A proline lodged within a helix is the landmark of this site on HapK, a REDY-like protein from Actinomycetes. Around it lie helical residues, a short loop and the edge of a strand. The binder is a 121-residue nanobody, numbered sequentially along its chain rather than by an antibody scheme.

Target sequence: MAVSAINMFRLRPGVDAADFESFSAELDRPTCLQFDVVLDFNVYLVDDGDPAHPHVIEVMTVASWPEWEKVRDNASELRPVVSRFDELVEPGSVTTYLTRHSLLPQEI

Starting nanobody: QVQLVESGGGLVQAGGSLRLSCAASGFTGSIIATYWYRQAPGKEREWVAAIFSRNGRTRYADSVKGRFTISRDNAKNTVYLQMNSLKPEDTAVYYCNVFSIVGDDDWARYWGQGTQVTVSA

The two are predicted to dock like this:
Amino acid sequence: MAVSAINMFRLRPGVDAADFESFSAELDRPTCLQFDVVLDFNVYLVDDGDPAHPHVIEVMTVASWPEWEKVRDNASELRPVVSRFDELVEPGSVTTYLTRHSLLPQEI
Amino acid sequence: QVQLVESGGGLVQAGGSLRLSCAASGFTGSIIATYWYRQAPGKEREWVAAIFSRNGRTRYADSVKGRFTISRDNAKNTVYLQMNSLKPEDTAVYYCNVFSIVGDDDWARYWGQGTQVTVSA
């Protein structure tokens, strides 16, 4: 069953949104999207000005969470991604929710 | 050495078609994705299309969806951009870009020299 992983986190002091956007567009998203199990990968910058809120929200949708875990844990292509993520993202700030899409119709 | 050679640009009337080619050679790492970008005079370079090497998935900028098709010939190590229904606003230098993993914790993006596409009204 498809799973949407919602990751929320803060950037390290001195890292701006443009640095993370470049990482996302040039390295992270292309590397992940090459795998069939990854259906979609979108990145949102939090712009509400609340200092307690995360800076970035990522939504990665995968066809199978167990299959994604196998890819994630074994693909050497992800090592530069993990390394760069660690340079940009505040340690201990990542919160992850594993979710499923609600399929009930929405009207009004 | 890594080389990317674009070809297929030229002058065409609006409504016409062109096919661009990007031939890649000299890669020692894994190619993850190949892209087309374009840059019109006085404008910033913009992304046009992408194809992923592992799964063949394609992505397009909204401005070209339905008119342009990116494809790959693995035997020739060449990526194509088929451009149909061309408009004057498609006039630009088109660049091939390859994203490659080149070793442990290393990655690179390589650019071709560009090929001019000019679409007359």
């Amino acid at each position: 069953m498809a799973v949407s992983a919602i990751n929320m986190f803060r950037l390290r002091p001195g890292v701006d949104a443009a640095d993370f956007e470049s990482f996302s567009a040039e390295l992270d998203r292309p590397t992940c999207l090459q795998f069939d199990v990854v259906l979609d990968f979108n990145v949102y910058l939090v712009d509400d000005g609340d200092p307690a809120h995360p800076h970035v929200i990522e939504v990665m949708t995968v066809a199978s969470w167990p299959e994604w875990e196998k890819v994630r844990d074994n693909a050497s292509e992800l090592r530069p991604v993990v390394s760069r993520f660690d340079e940009l993202v505040e340690p201990g700030s990542v919160t992850t929710y594993l979710t499923r899409h609600s399929l009930l119709p929405q009207e009004i | 050495q890594v080389q990317l050679v674009e070809s297929g640009g030229g002058l065409v009337q609006a409504g016409g078609s062109l096919r661009l080619s990007c031939a890649a050679s000299g890669f020692t790492g894994s190619i993850i994705a190949t892209y087309w970008y374009r840059q019109a005079p006085g404008k910033e370079r913009e992304w046009v299309a992408a194809i992923f090497s592992r799964n063949g998935r394609t992505r397009y900028a909204d401005s070209v969806k339905g008119r342009f098709t990116i494809s790959r010939d693995n035997a020739k190590n060449t990526v194509y951009l088929q451009m149909n229904s061309l408009k004057p606003e498609d006039t630009a230098v088109y660049y091939c870009n390859v994203f490659s993993i080149v070793g442990d914790d290393d990655w690179a993006r390589y650019w071709g020299q560009g090929t001019q596409v000019t679409v007359s009204a």

Every structure and outcome here is a computed view of the interface, with no laboratory measurement behind it. Each variant is made from, and compared with, the best design so far, called the incumbent.

## Variant 1: F52W

True or false: F52W strengthens predicted binding to the target.

Result: True, predicted binding improves. In CDR2, Phe52 rests against the target's Pro30, Leu33 and Gln34. Trp52 keeps those contacts and adds a hydrogen bond to the Pro30 backbone, while the binder's Arg57 settles against target Leu33. The likely advantage is that tryptophan offers both a broad nonpolar face and an NH donor, which phenylalanine lacks. F52W is carried forward.

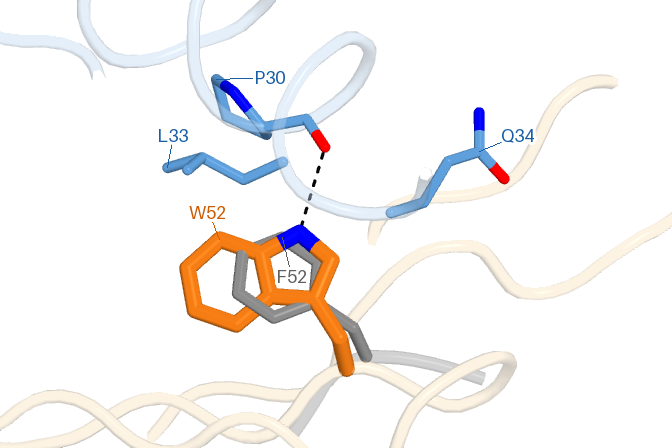
F52W beside target Pro30, Leu33 and Gln34, with the old side chain gray, the new one orange and target residues blue. These views use one predicted model apiece and draw its polar contacts as dashes; the text goes by what most predictions agree on, which may be fewer bonds.

## Variant 2: F99L

Might the F99L variant be expected to bind more poorly?

Result: No; predicted binding is similar. Phe99, in CDR3, lies against the target's Leu27 and Pro30, whereas leucine reaches only Pro30. A smaller hydrophobic side chain apparently covers enough of this patch. The incumbent stays.

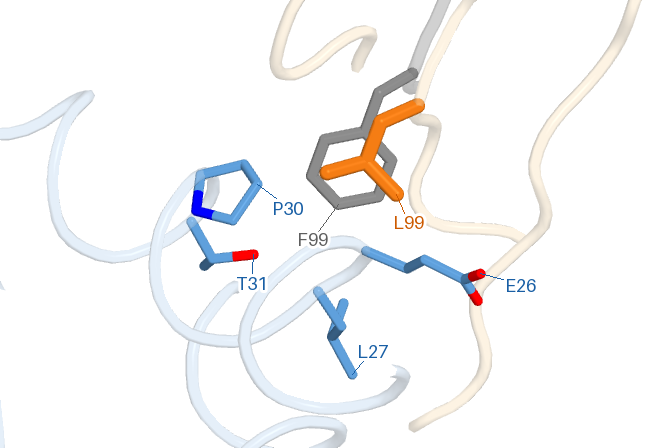
F99L with target Glu26, Leu27, Pro30 and Thr31.

## Variant 3: D105T

In which direction does D105T push predicted binding?

Result: Nowhere; it stays put. Asp105 of CDR3 leans on the target's Arg79, while threonine only grazes Arg79 and Pro80. Neither that contact nor the negative charge seems to matter much in this design, and the mutation is not kept.

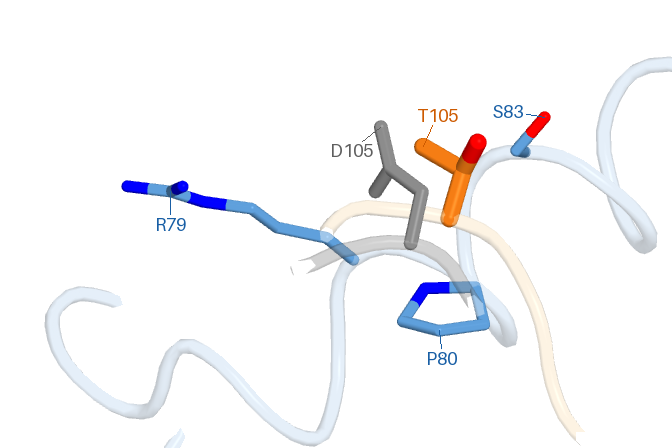
D105T with target Arg79, Pro80 and Ser83.

## Variant 4: F99D

Is F99D predicted to strengthen or weaken binding?

Result: Predicted to weaken it greatly. The variant has no reliable docked arrangement, so its contacts cannot be read. Phe99 covers the target's nonpolar Leu27 and Pro30, where a carboxylate would probably give up its water without finding a partner. The incumbent stands.

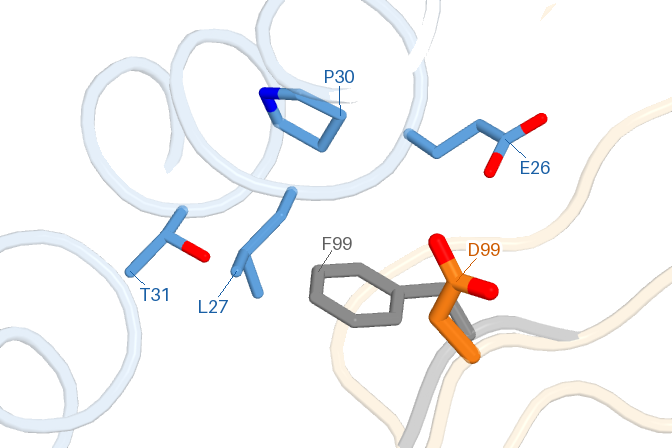
F99D, laid onto the earlier design's pose, with target Glu26, Leu27, Pro30 and Thr31.

## Variant 5: R57D

True or false: R57D strengthens predicted binding.

Result: False; predicted binding gets far weaker. Arg57 in CDR2 hydrogen-bonds to the backbone of target Leu33 and Val38 and lies against Leu33. With aspartate, the complex cannot be placed with confidence. A short, acidic side chain cannot donate to backbone carbonyls as arginine does, and it may also be repelled by the target's Asp36. Arg57 is retained.

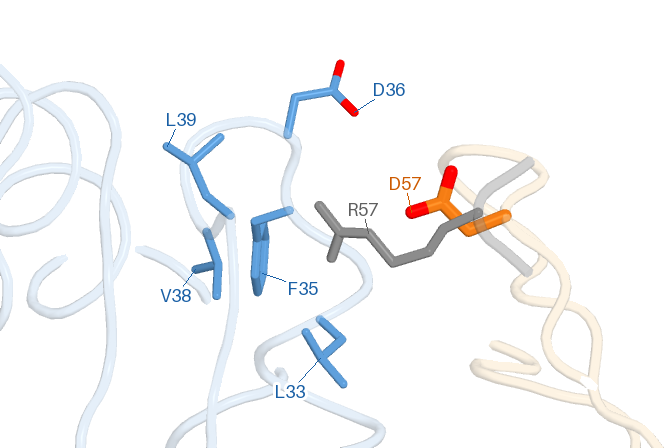
R57D with target Leu33, Phe35, Asp36, Val38 and Leu39.

## Variant 6: D104Y

Might D104Y be expected to bind more poorly?

Result: No; binding should be similar in the model. Asp104 of CDR3 forms a salt bridge with the target's Arg79. Tyrosine instead hydrogen-bonds to that arginine and rests against it, which appears to be an even trade. The incumbent is unchanged.

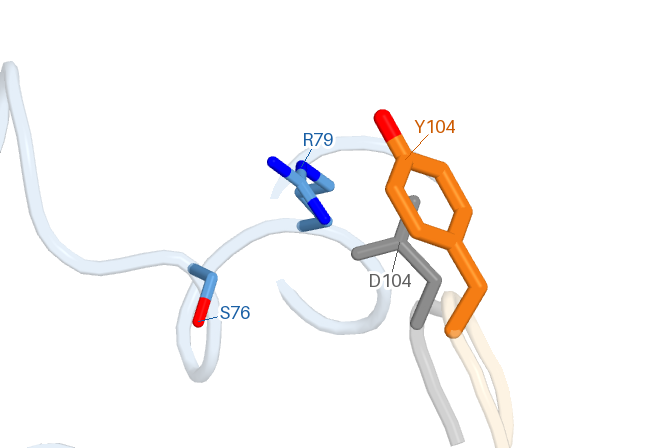
D104Y with target Ser76 and Arg79.

## Variant 7: Y35F

In which direction does Y35F push predicted binding?

Result: Upward. Tyr35 in CDR1 only brushes the target's Pro30, but phenylalanine sits properly against it. Removing the hydroxyl plausibly lets the ring approach this nonpolar surface without burying a polar group.

Other binder residues gain too: Arg59 and Arg109 hydrogen-bond to the backbone of target Leu39 and Ala25, respectively, and Asp105 forms a salt bridge with target Arg79. Y35F joins F52W in the incumbent.

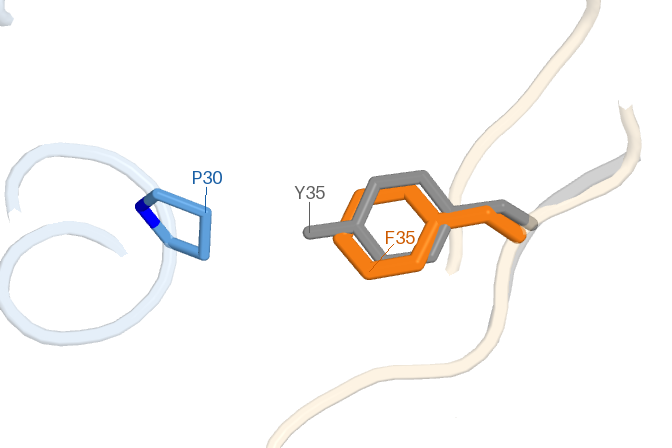
Y35F with target Pro30.

## Variant 8: R54W+N55L+D104Y

Is R54W+N55L+D104Y predicted to strengthen or weaken binding?

Result: Predicted to weaken it greatly. In CDR2, Arg54 touches the target's Gln34 and Phe35 and forms a salt bridge with Glu77, while Trp54 makes no lasting contact. Asn55 hydrogen-bonds to target Asp36 and the backbone of Leu33 and Gln34, while Leu55 merely rests on Asp36. The binder's Arg59 also replaces Arg57 against target Leu33.

Tyr104 still engages target Arg79, and D104Y alone was neutral in an earlier incumbent. Suspicion therefore falls on the CDR2 mutations, though this variant cannot separate them. None is kept.

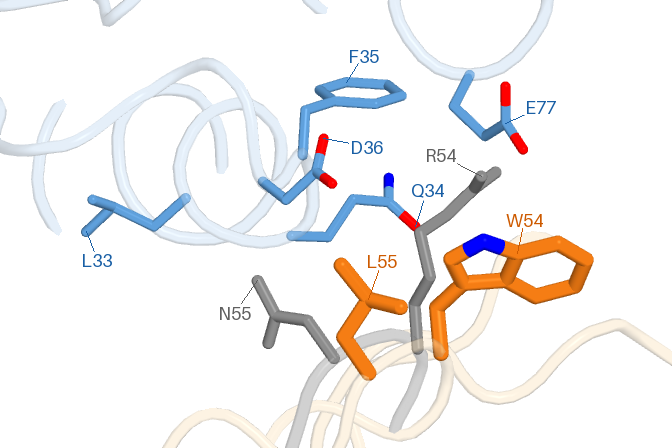
N55L and R54W with target Leu33, Gln34, Phe35, Asp36 and Glu77.

## Variant 9: F99L

True or false: F99L strengthens predicted binding now that the binder carries Phe35.

Result: False; predicted binding is essentially unchanged. Phe99 now touches the target's Leu27, Pro30 and Thr31. Leucine keeps only Pro30, and the binder's Asn55 no longer rests against target Gln34. These losses seem to cost little, and the incumbent stays.

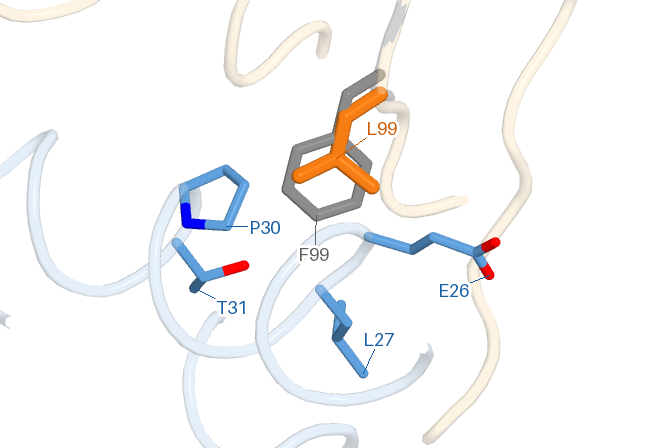
F99L with target Glu26, Leu27, Pro30 and Thr31.

## Variant 10: F99W

Might F99W be expected to bind more poorly?

Result: Yes, far poorer binding is expected. No trustworthy complex emerges. Since both phenylalanine and leucine fit here, tryptophan may simply be too bulky for the space against the target's Leu27, Pro30 and Thr31. The mutation is dropped.

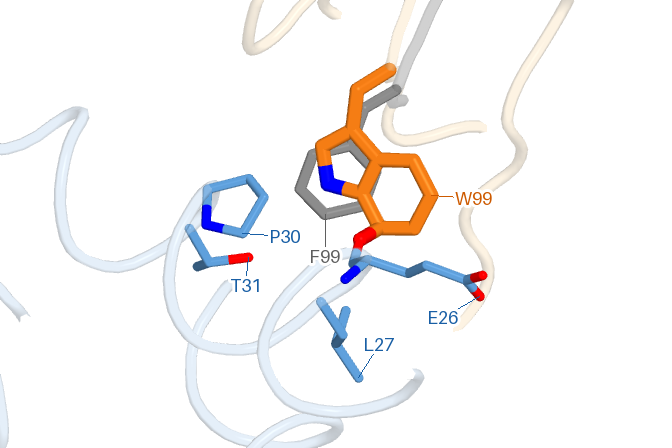
F99W with target Glu26, Leu27, Pro30 and Thr31.

## Variant 11: N55L

In which direction does N55L push predicted binding?

Result: Downward. Leucine is close to asparagine in size, but its side chain cannot hydrogen-bond. The bonds to target Asp36 and the Leu33 and Gln34 backbone vanish, leaving only a nonpolar touch on Asp36. The binder's Arg54 also loses its hold on target Gln34, Phe35 and Glu77, which suggests that Asn55 helps position its neighbor. Asn55 stays.

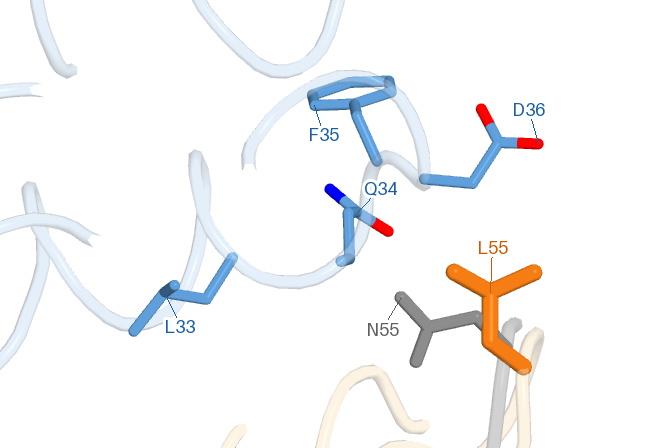
N55L with target Leu33, Gln34, Phe35 and Asp36.

## Variant 12: N55Y+R57M+D105W

Is N55Y+R57M+D105W predicted to strengthen or weaken binding?

Result: Predicted to weaken it greatly, with no dependable placement on the target. The mutations replace Asn55 and Arg57, which bond to the target backbone at Leu33, Gln34 and Val38, and remove the charge that pairs Asp105 with target Arg79. Losing the backbone bonds is a plausible cause, but no single mutation can be blamed. The incumbent holds.

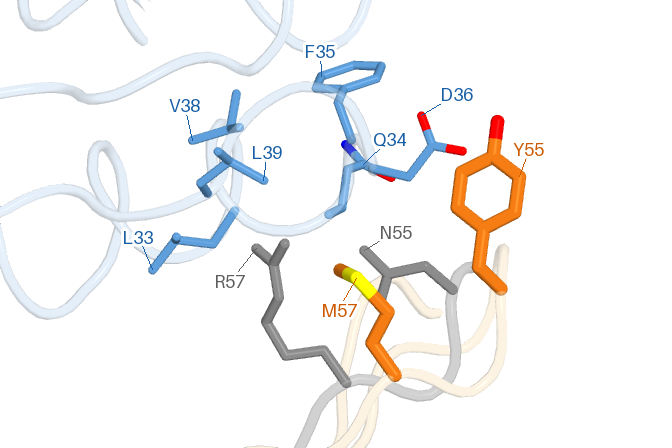
R57M and N55Y with target Leu33, Gln34, Phe35, Asp36, Val38 and Leu39.

## Variant 13: R54M+R57Y+I101N

True or false: R54M+R57Y+I101N strengthens predicted binding.

Result: False; predicted binding gets far weaker, and the docking is too uncertain to interpret. Methionine cannot reproduce Arg54's salt bridge with target Glu77, and tyrosine is unlikely to match Arg57's backbone bonds. Ile101 in CDR3 only skims target Glu77 in the incumbent. The arginines are thus the likelier losses, though neither is isolated. The variant is set aside.

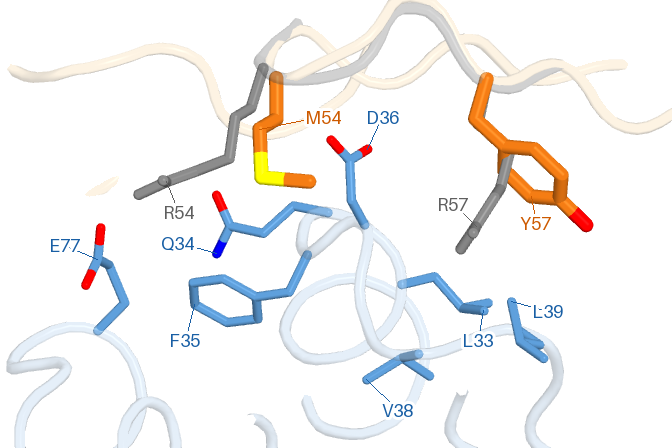
R57Y and R54M, laid onto the earlier design's pose, with target Leu33, Gln34, Phe35, Asp36, Val38, Leu39 and Glu77.

## Variant 14: I32Y+D104V+D106S

Might I32Y+D104V+D106S be expected to bind more poorly?

Result: Yes, far poorer binding is expected, and no convincing pose is found. Ile32 in CDR1 sits against the target's Gln34, where tyrosine could crowd the interface. Val104 cannot form a salt bridge with target Arg79, and Asp106 in CDR3 has no regular contact to lose. The cause remains open, and none is kept.

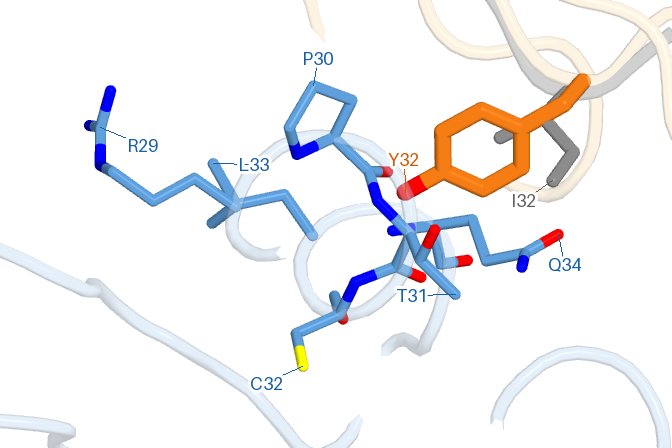
I32Y, laid onto the earlier design's pose, with target Arg29, Pro30, Thr31, Cys32, Leu33 and Gln34.

## Variant 15: F99W+D104Q+W107Y

In which direction does F99W+D104Q+W107Y push predicted binding?

Result: Sharply downward, again without a reliable complex. Gln104 removes the charge paired with target Arg79, and Tyr107 shrinks a CDR3 ring that covers target Leu27 and Pro80. F99W alone causes a comparable collapse, so little can be learned about its companions. The incumbent remains.

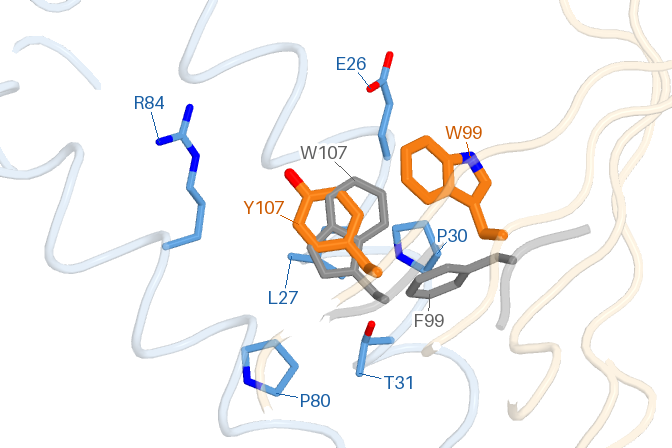
F99W and W107Y with target Glu26, Leu27, Pro30, Thr31, Pro80 and Arg84.

## Variant 16: N55V

Is N55V predicted to strengthen or weaken binding?

Result: Predicted to weaken it. Valine touches the target's Gln34 and Asp36 but makes none of asparagine's hydrogen bonds. The binder's Arg54 loses target Gln34 and Glu77, and its Asp105 loses the salt bridge to target Arg79. As with leucine, nonpolar contact seems a poor substitute for hydrogen bonding here. The mutation is dropped.

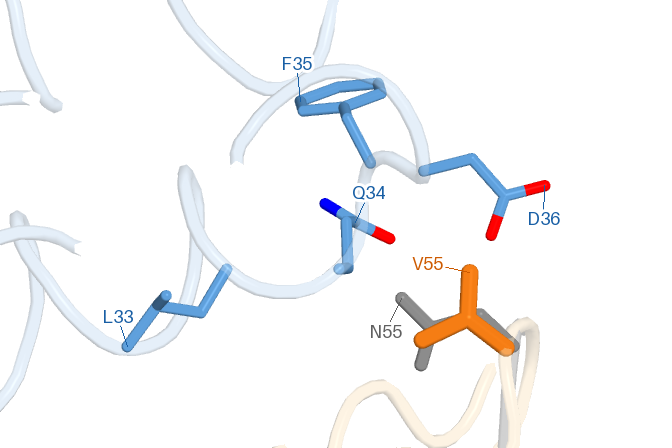
N55V with target Leu33, Gln34, Phe35 and Asp36.

## Variant 17: S53P+F99L+V102L

True or false: S53P+F99L+V102L strengthens predicted binding.

Result: True, predicted binding improves. Leu99 rests on the target's Leu27 and Pro30, giving up Thr31. Position 53 in CDR2 and position 102 in CDR3 make no consistent target contact before or after. The binder's Ile32, Ile101 and Asp104 gain close contact with target Thr31, Pro80 and Arg79, respectively, while its Asp105 lets go of Arg79 and its Arg109 loses the bond to target Ala25.

F99L alone is neutral, so the gain presumably involves the other mutations or the combination. Proline might stiffen CDR2, but the contacts do not settle the matter. All three are carried forward.

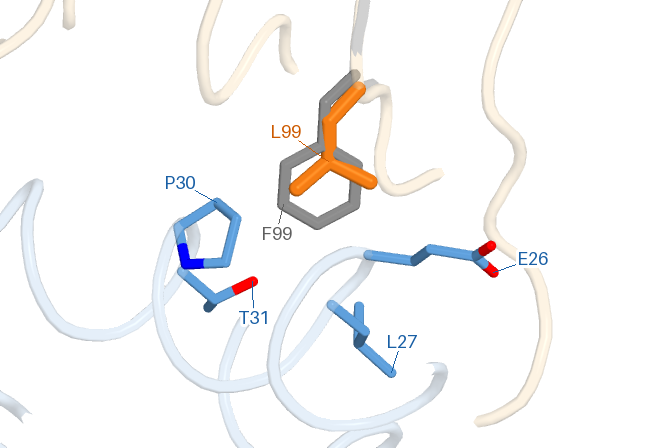
F99L with target Glu26, Leu27, Pro30 and Thr31.

## What does this target want from a binder?

The best design overall is Y35F+F52W+S53P+F99L+V102L. It is predicted to bind far better than the starting nanobody, with a confidently modelled interface.

Final nanobody: QVQLVESGGGLVQAGGSLRLSCAASGFTGSIIATFWYRQAPGKEREWVAAIWPRNGRTRYADSVKGRFTISRDNAKNTVYLQMNSLKPEDTAVYYCNVLSILGDDDWARYWGQGTQVTVSA

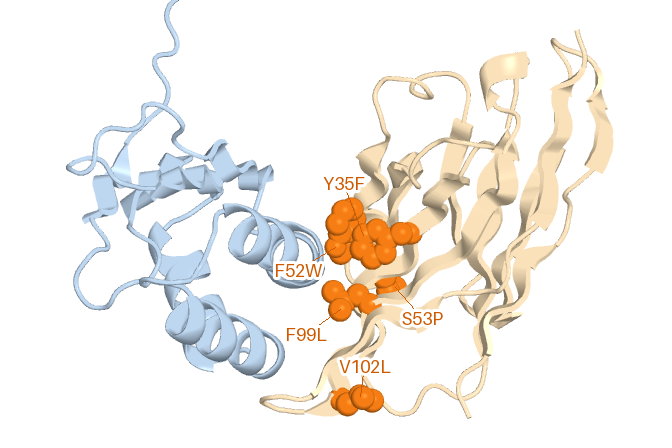
The final complex, with the target pale blue, the binder pale orange and side chains that differ from the start as orange spheres.

The predictions favor a fitted hydrophobic cover over the target's Pro30 and its neighbors Leu27 and Leu33. On the binder, that means tryptophan at 52, which also bonds to the backbone, phenylalanine rather than tyrosine at 35, and leucine or phenylalanine at 99.

Beside that patch, they favor polar CDR2 side chains. Asn55 and Arg57 hydrogen-bond to the target backbone at Leu33, Gln34 and Val38, and Arg54 pairs with target Glu77, although Arg54 is never mutated alone. The binder's positions 104 and 105, near target Arg79, look more forgiving, accepting tyrosine and threonine respectively. Pro53 and Leu102 belong to the best design, but their separate contributions are unknown.

The predictions argue against aspartate or tryptophan at binder position 99, leucine or valine at 55, and a reversal of charge at 57.